Designing a minibinder for a DUF6173 family protein

An exposed strand poses a chemical problem: its backbone amides and carbonyls need hydrogen-bond partners, while the nonpolar side chains around it need cover from water. The target here, a DUF6173 family protein from Clostridiaceae (possibly a single domain of it), presents such a strand beside a glycine-rich loop. A 65-residue minibinder has to meet both needs with one surface.

Target sequence: MELNYLNASGKSAVTGNPPLKEILNAIQAFEQNLEEHQEIALKLGGFGQSLTMFAEEIQCINDNMILFKGVSPHGEACTLIQHISQVNFILAAVPKSRDAETARRIKFMI

Starting binder: DLKYDIALAQALRKSREIKKKFKIRGVKSIKINYERFGNTYNFYYQVRNDKGLYLFPIPIIIPDQ

Predicted complex (target, then binder):
């Protein structure tokens, strides 16, 4: 399976770890199906309560750790750190901020 | 509960390892929430410093007997 990502320099990134590939591919597919005014919100937590962040970059460390970098709903820089065996979040499609000219899309810095 | 105390201790140890690995220094605040599903405690660490907010979901499994 080939994953088509762009890193911060615009280069495609490919990982050889199948479980990581599947997670990244699922995120990319979810984003590709968004409407133009929509962006991804990552939601963590249990039923009915979530911690939310808006992902702008994804980094992977040693093919087993995923870092999601972005902002909180309050605009604070925010980093989510998860091991691939313990991934636990919801991808939500939400409207972009009215103040933003374009909806966020994630840069994969793998 | 004893299981919770054991799970929290394990989660705190993991949290320290993560902070060291990712060079998270100058911590200003830590908030810890958790959910329990059977034998699993899902801890949600929120660590804040001058660079922003770091989120560490740390699941801990405490087996029965």
């Amino acid at each position: 399976m080939e994953l088509n990502y762009l890193n911060a320099s615009g280069k495609s990134a490919v990982t050889g770890n199948p479980p990581l590939k599947e997670i990244l591919n699922a995120i990319q597919a979810f984003e590709q199906n968004l409407e133009e005014h929509q962006e991804i919100a990552l939601k963590l937590g249990g039923f009915g309560q979530s911690l939310t962040m808006f992902a702008e970059e994804i980094q992977c460390i040693n093919d087993n750790m995923i870092l999601f970098k972005g902002v909180s709903p309050h605009g604070e820089a925010c980093t989510l750190i998860q091991h691939i065996s313990q991934v636990n979040f919801i991808l939500a499609a939400v409207p972009k901020s009215r103040d933003a000219e374009t909806a966020r899309r994630i840069k994969f810095m793998i | 509960d004893l299981k919770y105390d054991i799970a929290l201790a394990q989660a705190l140890r993991k949290s320290r390892e993560i902070k060291k690995k990712f060079k998270i220094r100058g911590v200003k605040s830590i908030k810890i929430n958790y959910e329990r599903f059977g034998n699993t405690y899902n801890f949600y660490y929120q660590v804040r410093n001058d660079k922003g907010l770091y989120l560490f979901p740390i699941p801990i499994i405490i087996p029965d007997q």

All structures and binding changes come from a computer model's assessment of predicted interfaces, not from measurement.

At the start, the binder's third strand pairs through Leu53 and Leu55 with the backbone of target Ala77, Thr79 and Ile81. Binder Phe22 rests on a nonpolar patch, and binder Arg48 forms a salt bridge with target Glu76. Each candidate carries mutations in the binder and is compared with the parent sequence, the best design so far.

1. Problem: What follows from Ile24Trp, in a loop, together with Gln46Ala, in the second strand? Solution: Predicted binding is much weaker. In the parent sequence, Ile24 grazes target Ile81 and Gln46 lies against target Leu51; the candidate has no reliable placement. Tryptophan may crowd the loop and alanine may leave Leu51 uncovered, but the two effects cannot be separated.

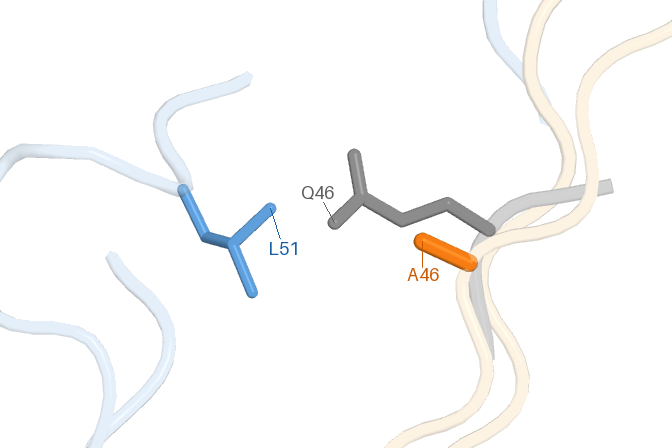
Gln46Ala near target Leu51, with the old side chain gray, the new one orange and target residues blue. Each close-up shows one of several predicted models, with close polar atoms joined by dashes; only those that persist from model to model count as bonds in the text.

2. Problem: How does Leu53Asp, in the third strand, fare? Solution: It is predicted to be strongly deleterious. Leu53 covers target Cys78 while its backbone bonds to target Ala77 and Thr79, and with aspartate the model cannot settle on a binding mode. Aspartate is a poor strand former, and its charge is probably costly against this nonpolar spot.

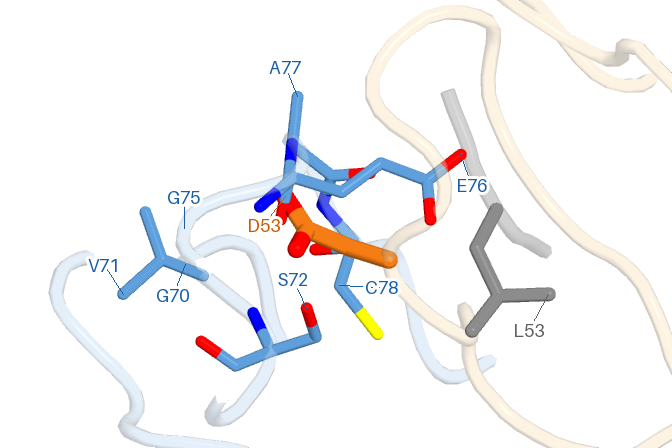
Leu53Asp laid onto the earlier design's pose, near target Glu76, Ala77 and Cys78.

3. Problem: What about an aromatic ring at the same position, Leu53Tyr? Solution: The candidate underperforms in silico. Leucine's fit against target Cys78 gives way to an uncertain pose. Tyrosine is uncharged and comfortable in strands, which may explain the smaller penalty, but the site appears to prefer a compact aliphatic group.

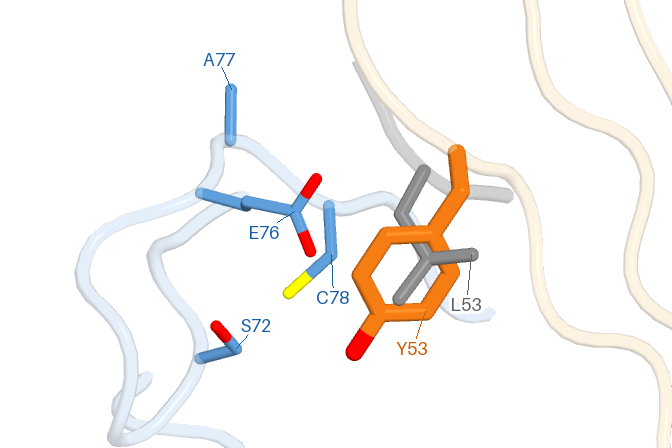
Leu53Tyr beside target Ser72, Glu76, Ala77 and Cys78.

4. Problem: What does Phe22Trp do in the first helix? Solution: It is predicted to be neutral, and is not kept. Phenylalanine covers target Met65, Leu67 and Ile81, whereas tryptophan covers Ile61 and Ile81. Elsewhere, the binder gains contacts with target Gly45 and Ile81 but loses those with Leu51, Cys78 and Asn88. The patch seems to accept a larger ring, with gains and losses roughly cancelling.

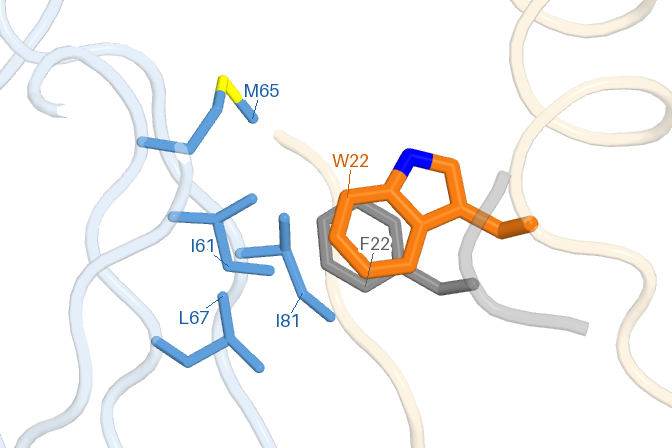
Phe22Trp among target Ile61, Met65, Leu67 and Ile81.

5. Problem: How do Glu35Pro in the first strand and Phe56His in the third perform together? Solution: They underperform badly in silico. Glu35 hydrogen-bonds to the backbone of target Gly46 and Phe56 leans on target Ile81, but the candidate cannot be docked with confidence. Proline removes a backbone NH from a strand, and histidine brings polarity to a hydrophobic contact; either could be responsible.

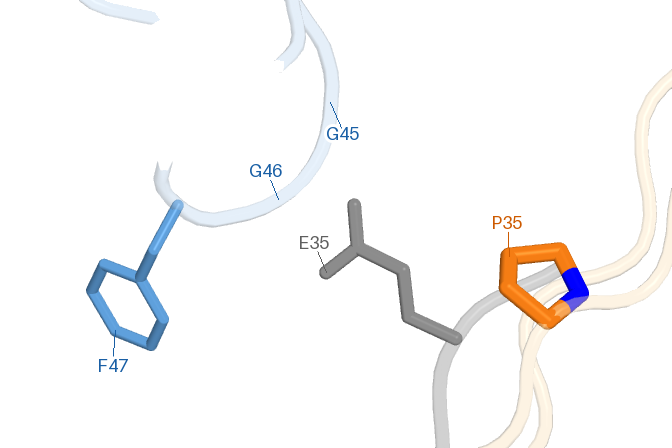
Glu35Pro laid onto the earlier design's pose, beside target Gly45, Gly46 and Phe47.

6. Problem: What is the effect of adding a hydroxyl through Phe22Tyr? Solution: Predicted binding is weaker. The ring's seat on target Met65, Leu67 and Ile81 is replaced by no dependable arrangement. Since the larger tryptophan is tolerated, bulk alone is an unlikely cause. More plausibly, the hydroxyl points into a nonpolar patch that offers it no partner.

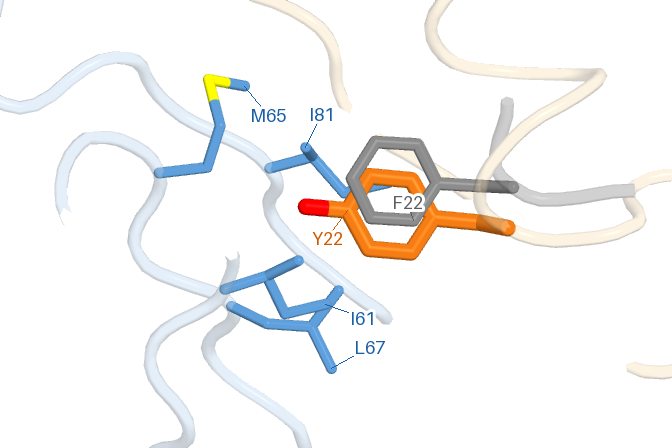
Phe22Tyr facing target Ile61, Met65, Leu67 and Ile81.

7. Problem: What happens with Phe37Glu in the first strand? Solution: The mutation is predicted to be deleterious. Phe37 has no persistent target contact, yet the pose becomes doubtful with glutamate. The contacts do not explain this; the ring may help support the binder's own fold.

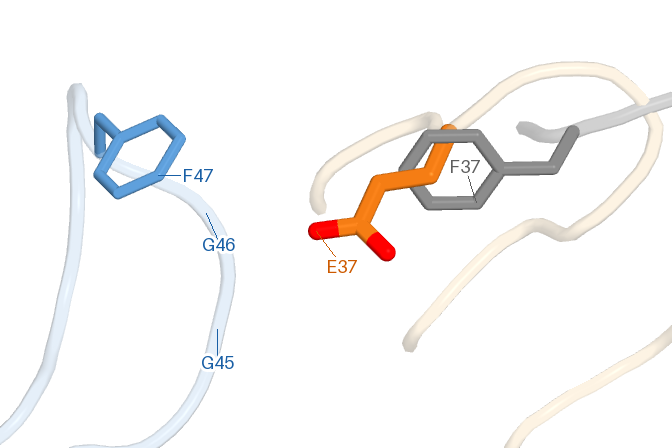
Phe37Glu with target Gly45, Gly46 and Phe47.

8. Problem: How does exchanging an amide for a carboxylate, Gln46Glu, affect the design? Solution: Predicted binding is about the same, so glutamine stays. Both side chains rest on target Leu51, although binder Tyr44 loses its hydrogen bond to target Asn88. The two methylene groups common to glutamine and glutamate probably supply the packing.

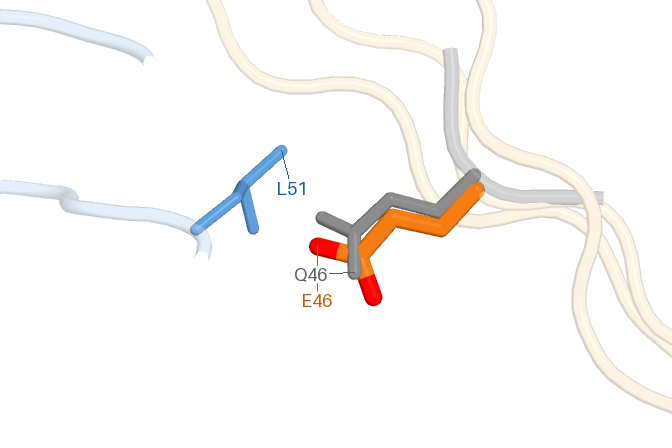
Gln46Glu next to target Leu51.

9. Problem: What comes of the loop mutation Val27Pro? Solution: It outperforms the parent sequence by a wide margin in silico and is carried forward. Neither valine nor proline makes a lasting target contact. Elsewhere, binder Asn33 gains a hydrogen bond to the backbone of target Gly46, while the bond from binder Tyr44 to target Asn88 disappears. Proline restricts backbone rotation, so it may steady the loop and help position the strand that follows.

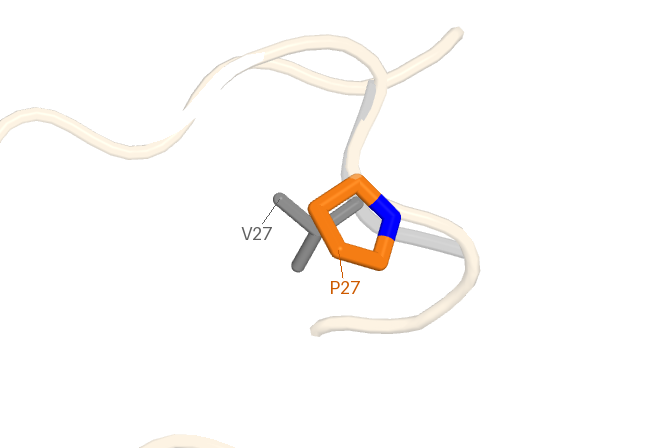
Val27Pro, with no target residue close enough to be drawn.

10. Problem: With Pro27 in place, how do Asn42Thr and Tyr45Phe, both in the second strand, fare? Solution: Predicted binding is stronger, and both join the parent sequence. Position 42 stays clear of the target, and either ring at 45 only brushes target Phe47. Threonine's strand preference or the loss of the tyrosine hydroxyl could stabilize the binder's sheet, but neither mutation can be credited alone.

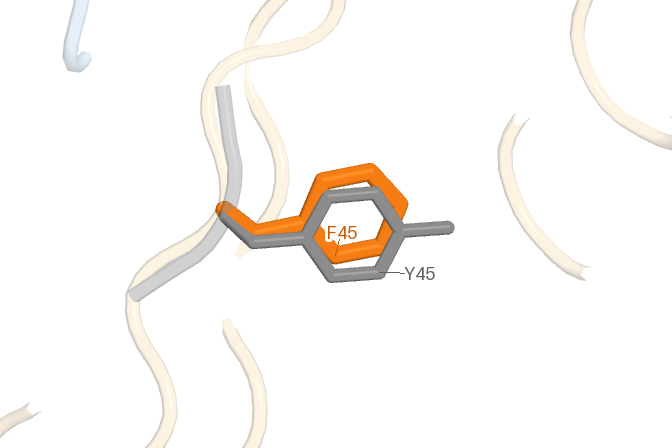
Tyr45Phe, with no target residue near enough to show.

11. Problem: What results from combining Tyr44His in the second strand with Leu55Thr in the third? Solution: The pair is predicted to be highly deleterious. Tyr44 lies on target Gly46 and Phe47, while histidine merely skims Gly45 and Gly46. Leu55 reaches target Phe47, Leu51, Cys78 and Leu80; threonine keeps the backbone pairing but loses Phe47 and Cys78. Binder Asn33 and Gln46 also lose their hydrogen bonds to the target loop. Together, the smaller, more polar side chains appear to loosen the cluster around target Phe47.

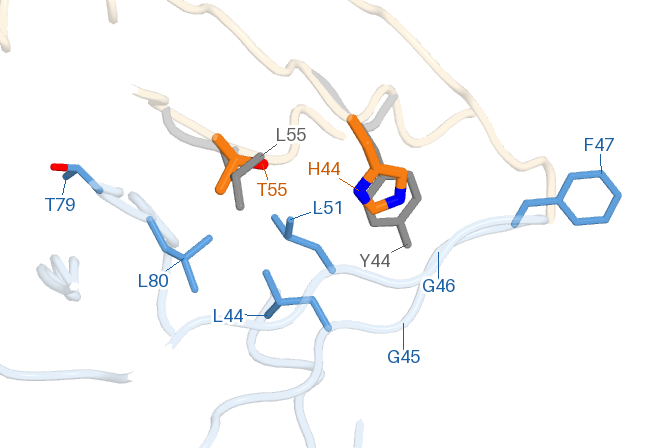
Leu55Thr and Tyr44His near target Gly45, Gly46, Phe47, Leu51 and Leu80.

12. Problem: How does the design respond to Lys31Gly in the first strand plus Phe45Gln in the second? Solution: Predicted binding is far weaker. Lysine's light touch on target Gln49 vanishes, glutamine grazes target Phe47 as phenylalanine did, and binder Asn33 moves its hydrogen bond from target Gly46 to Phe47. These shifts seem too small to explain the drop. A flexible glycine, a missing ring or both may destabilize the binder's sheet.

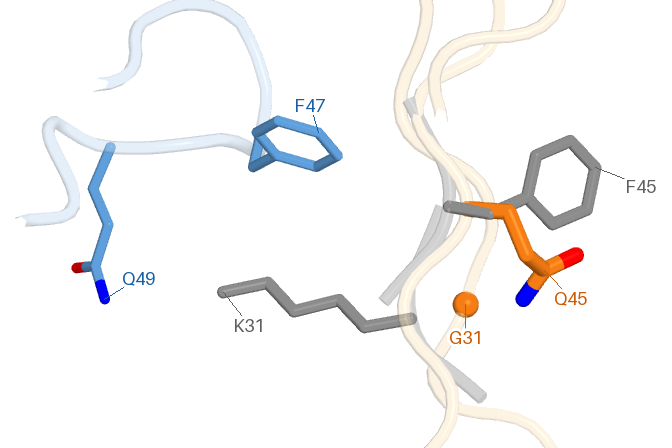
Phe45Gln and Lys31Gly with target Phe47 and Gln49.

13. Problem: What does Leu53Asp do in the current parent sequence? Solution: It again underperforms severely in silico. Leucine still covers target Cys78 and pairs with Ala77 and Thr79, and aspartate again leaves the pose unresolved. The same result in two backgrounds suggests that the mismatch belongs to the position itself.

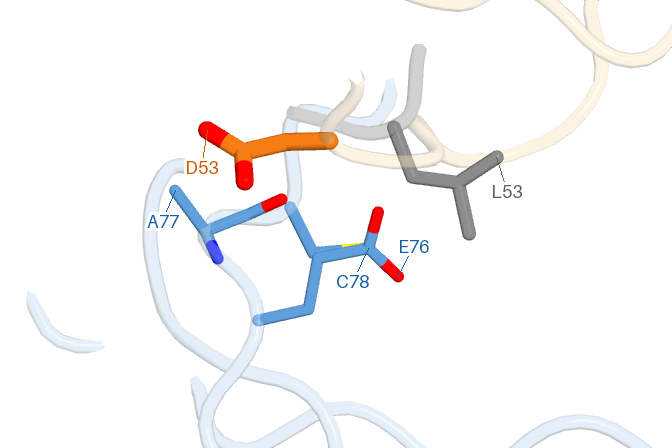
Leu53Asp laid onto the earlier design's pose, beside target Glu76, Ala77 and Cys78.

14. Problem: How does a larger ring, Tyr44Trp, fare in the second strand? Solution: Predicted binding is weaker. Tryptophan keeps tyrosine's contacts with target Gly46 and Phe47 and adds Asn88, so lost contact is not the explanation. The indole may simply fit the loop less comfortably; touching more of the target need not help.

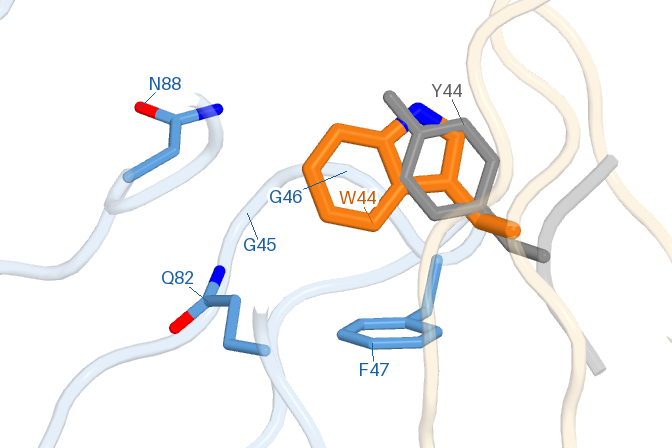
Tyr44Trp near target Gly45, Gly46, Phe47, Gln82 and Asn88.

15. Problem: What is the effect of Lys21Arg in the first helix? Solution: It makes no appreciable difference in silico, and lysine is retained. Both residues only skirt target Ile61 and Asn62. At this rim position, one long, positive side chain apparently serves as well as another.

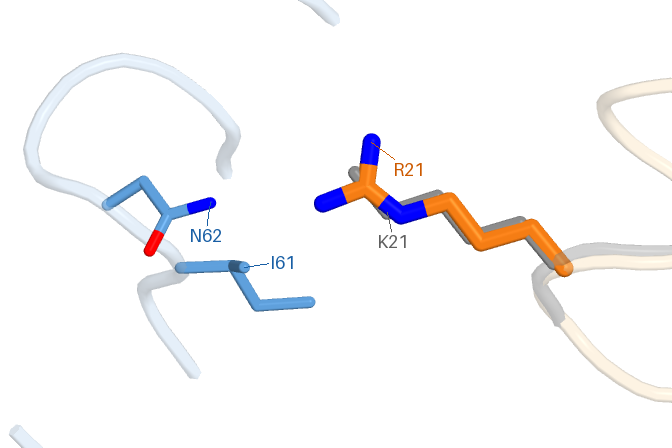
Lys21Arg beside target Ile61 and Asn62.

16. Problem: What follows from Ile24Val in the loop with Lys31Arg in the first strand? Solution: The candidate underperforms the parent sequence in silico. Valine, a carbon shorter, gives up isoleucine's faint contact with target Ile81, while arginine brushes target Gln49 as lysine does. Reduced packing at position 24 is plausible, but arginine's part cannot be excluded.

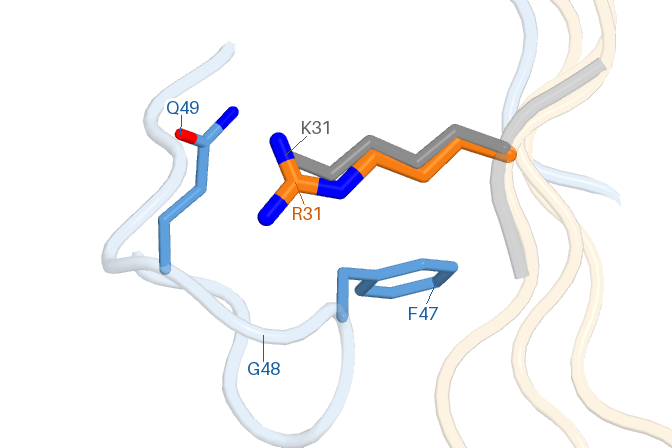
Lys31Arg near target Phe47, Gly48 and Gln49.

17. Problem: How does Pro57Ser, in the third strand, perform? Solution: It is predicted to be beneficial and enters the parent sequence. Proline presses on target Gln82, whereas serine only lightly meets target Ile81 and Gln86, so added packing does not account for the gain. Serine restores a backbone NH and some freedom, which may let the strand lie more easily along the target.

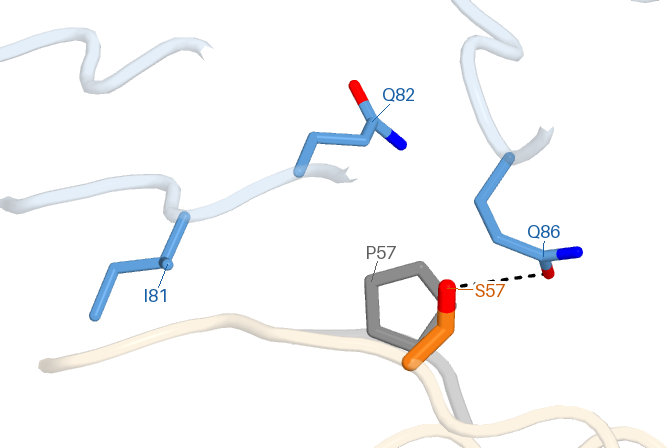
Pro57Ser with target Ile81, Gln82 and Gln86.

18. Problem: What does Tyr54Leu do in the same strand? Solution: Predicted binding is much weaker. Tyr54 lies over target Thr79, between the two binder residues that pair with the target's backbone, and leucine yields no trustworthy complex. The broad ring may shelter that pairing or brace the binder in a way leucine cannot.

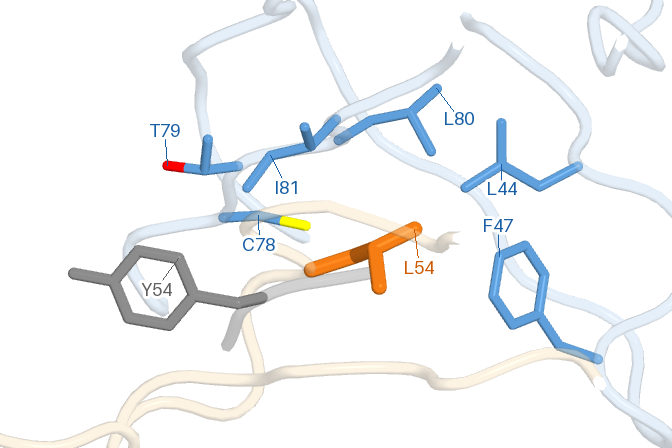
Tyr54Leu laid onto the earlier design's pose, near target Cys78, Thr79, Leu80 and Ile81.

The best design overall is candidate 17, carrying Val27Pro, Asn42Thr, Tyr45Phe and Pro57Ser. Its interface is modelled with confidence, and its predicted binding is far stronger than the starting binder's.

Final binder: DLKYDIALAQALRKSREIKKKFKIRGPKSIKINYERFGNTYTFYFQVRNDKGLYLFSIPIIIPDQ

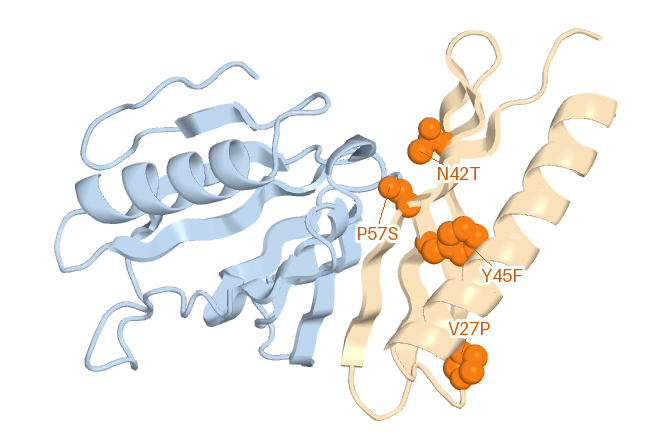
The final complex, with the target pale blue, the binder pale orange and side chains that differ from the start as orange spheres.

For this target, the predictions favor a binder strand paired with target Ala77, Thr79 and Ile81. That strand does best with leucine at 53 over target Cys78, tyrosine at 54 over Thr79 and serine rather than proline at 57. It also keeps Leu55 in the hydrophobic cluster of target Phe47, Leu51, Cys78 and Leu80, and Phe56 against target Ile81, though these two were changed only alongside other mutations.

Around the strand, the favored design puts a nonpolar ring at 22 on target Ile61, Met65, Leu67 and Ile81. Binder Tyr44 covers the target's glycine-rich loop, while Asn33 and Gln46 hydrogen-bond to its backbone. The salt bridge from binder Arg48 to target Glu76 and the contact of Pro59 with target Gln86 persist, untested. Behind the interface, the predictions favor Pro27 and the pair Thr42 and Phe45, probably for shaping the binder itself. They disfavor aspartate or tyrosine at 53, leucine at 54, tyrosine at 22, tryptophan at 44 and glutamate at 37.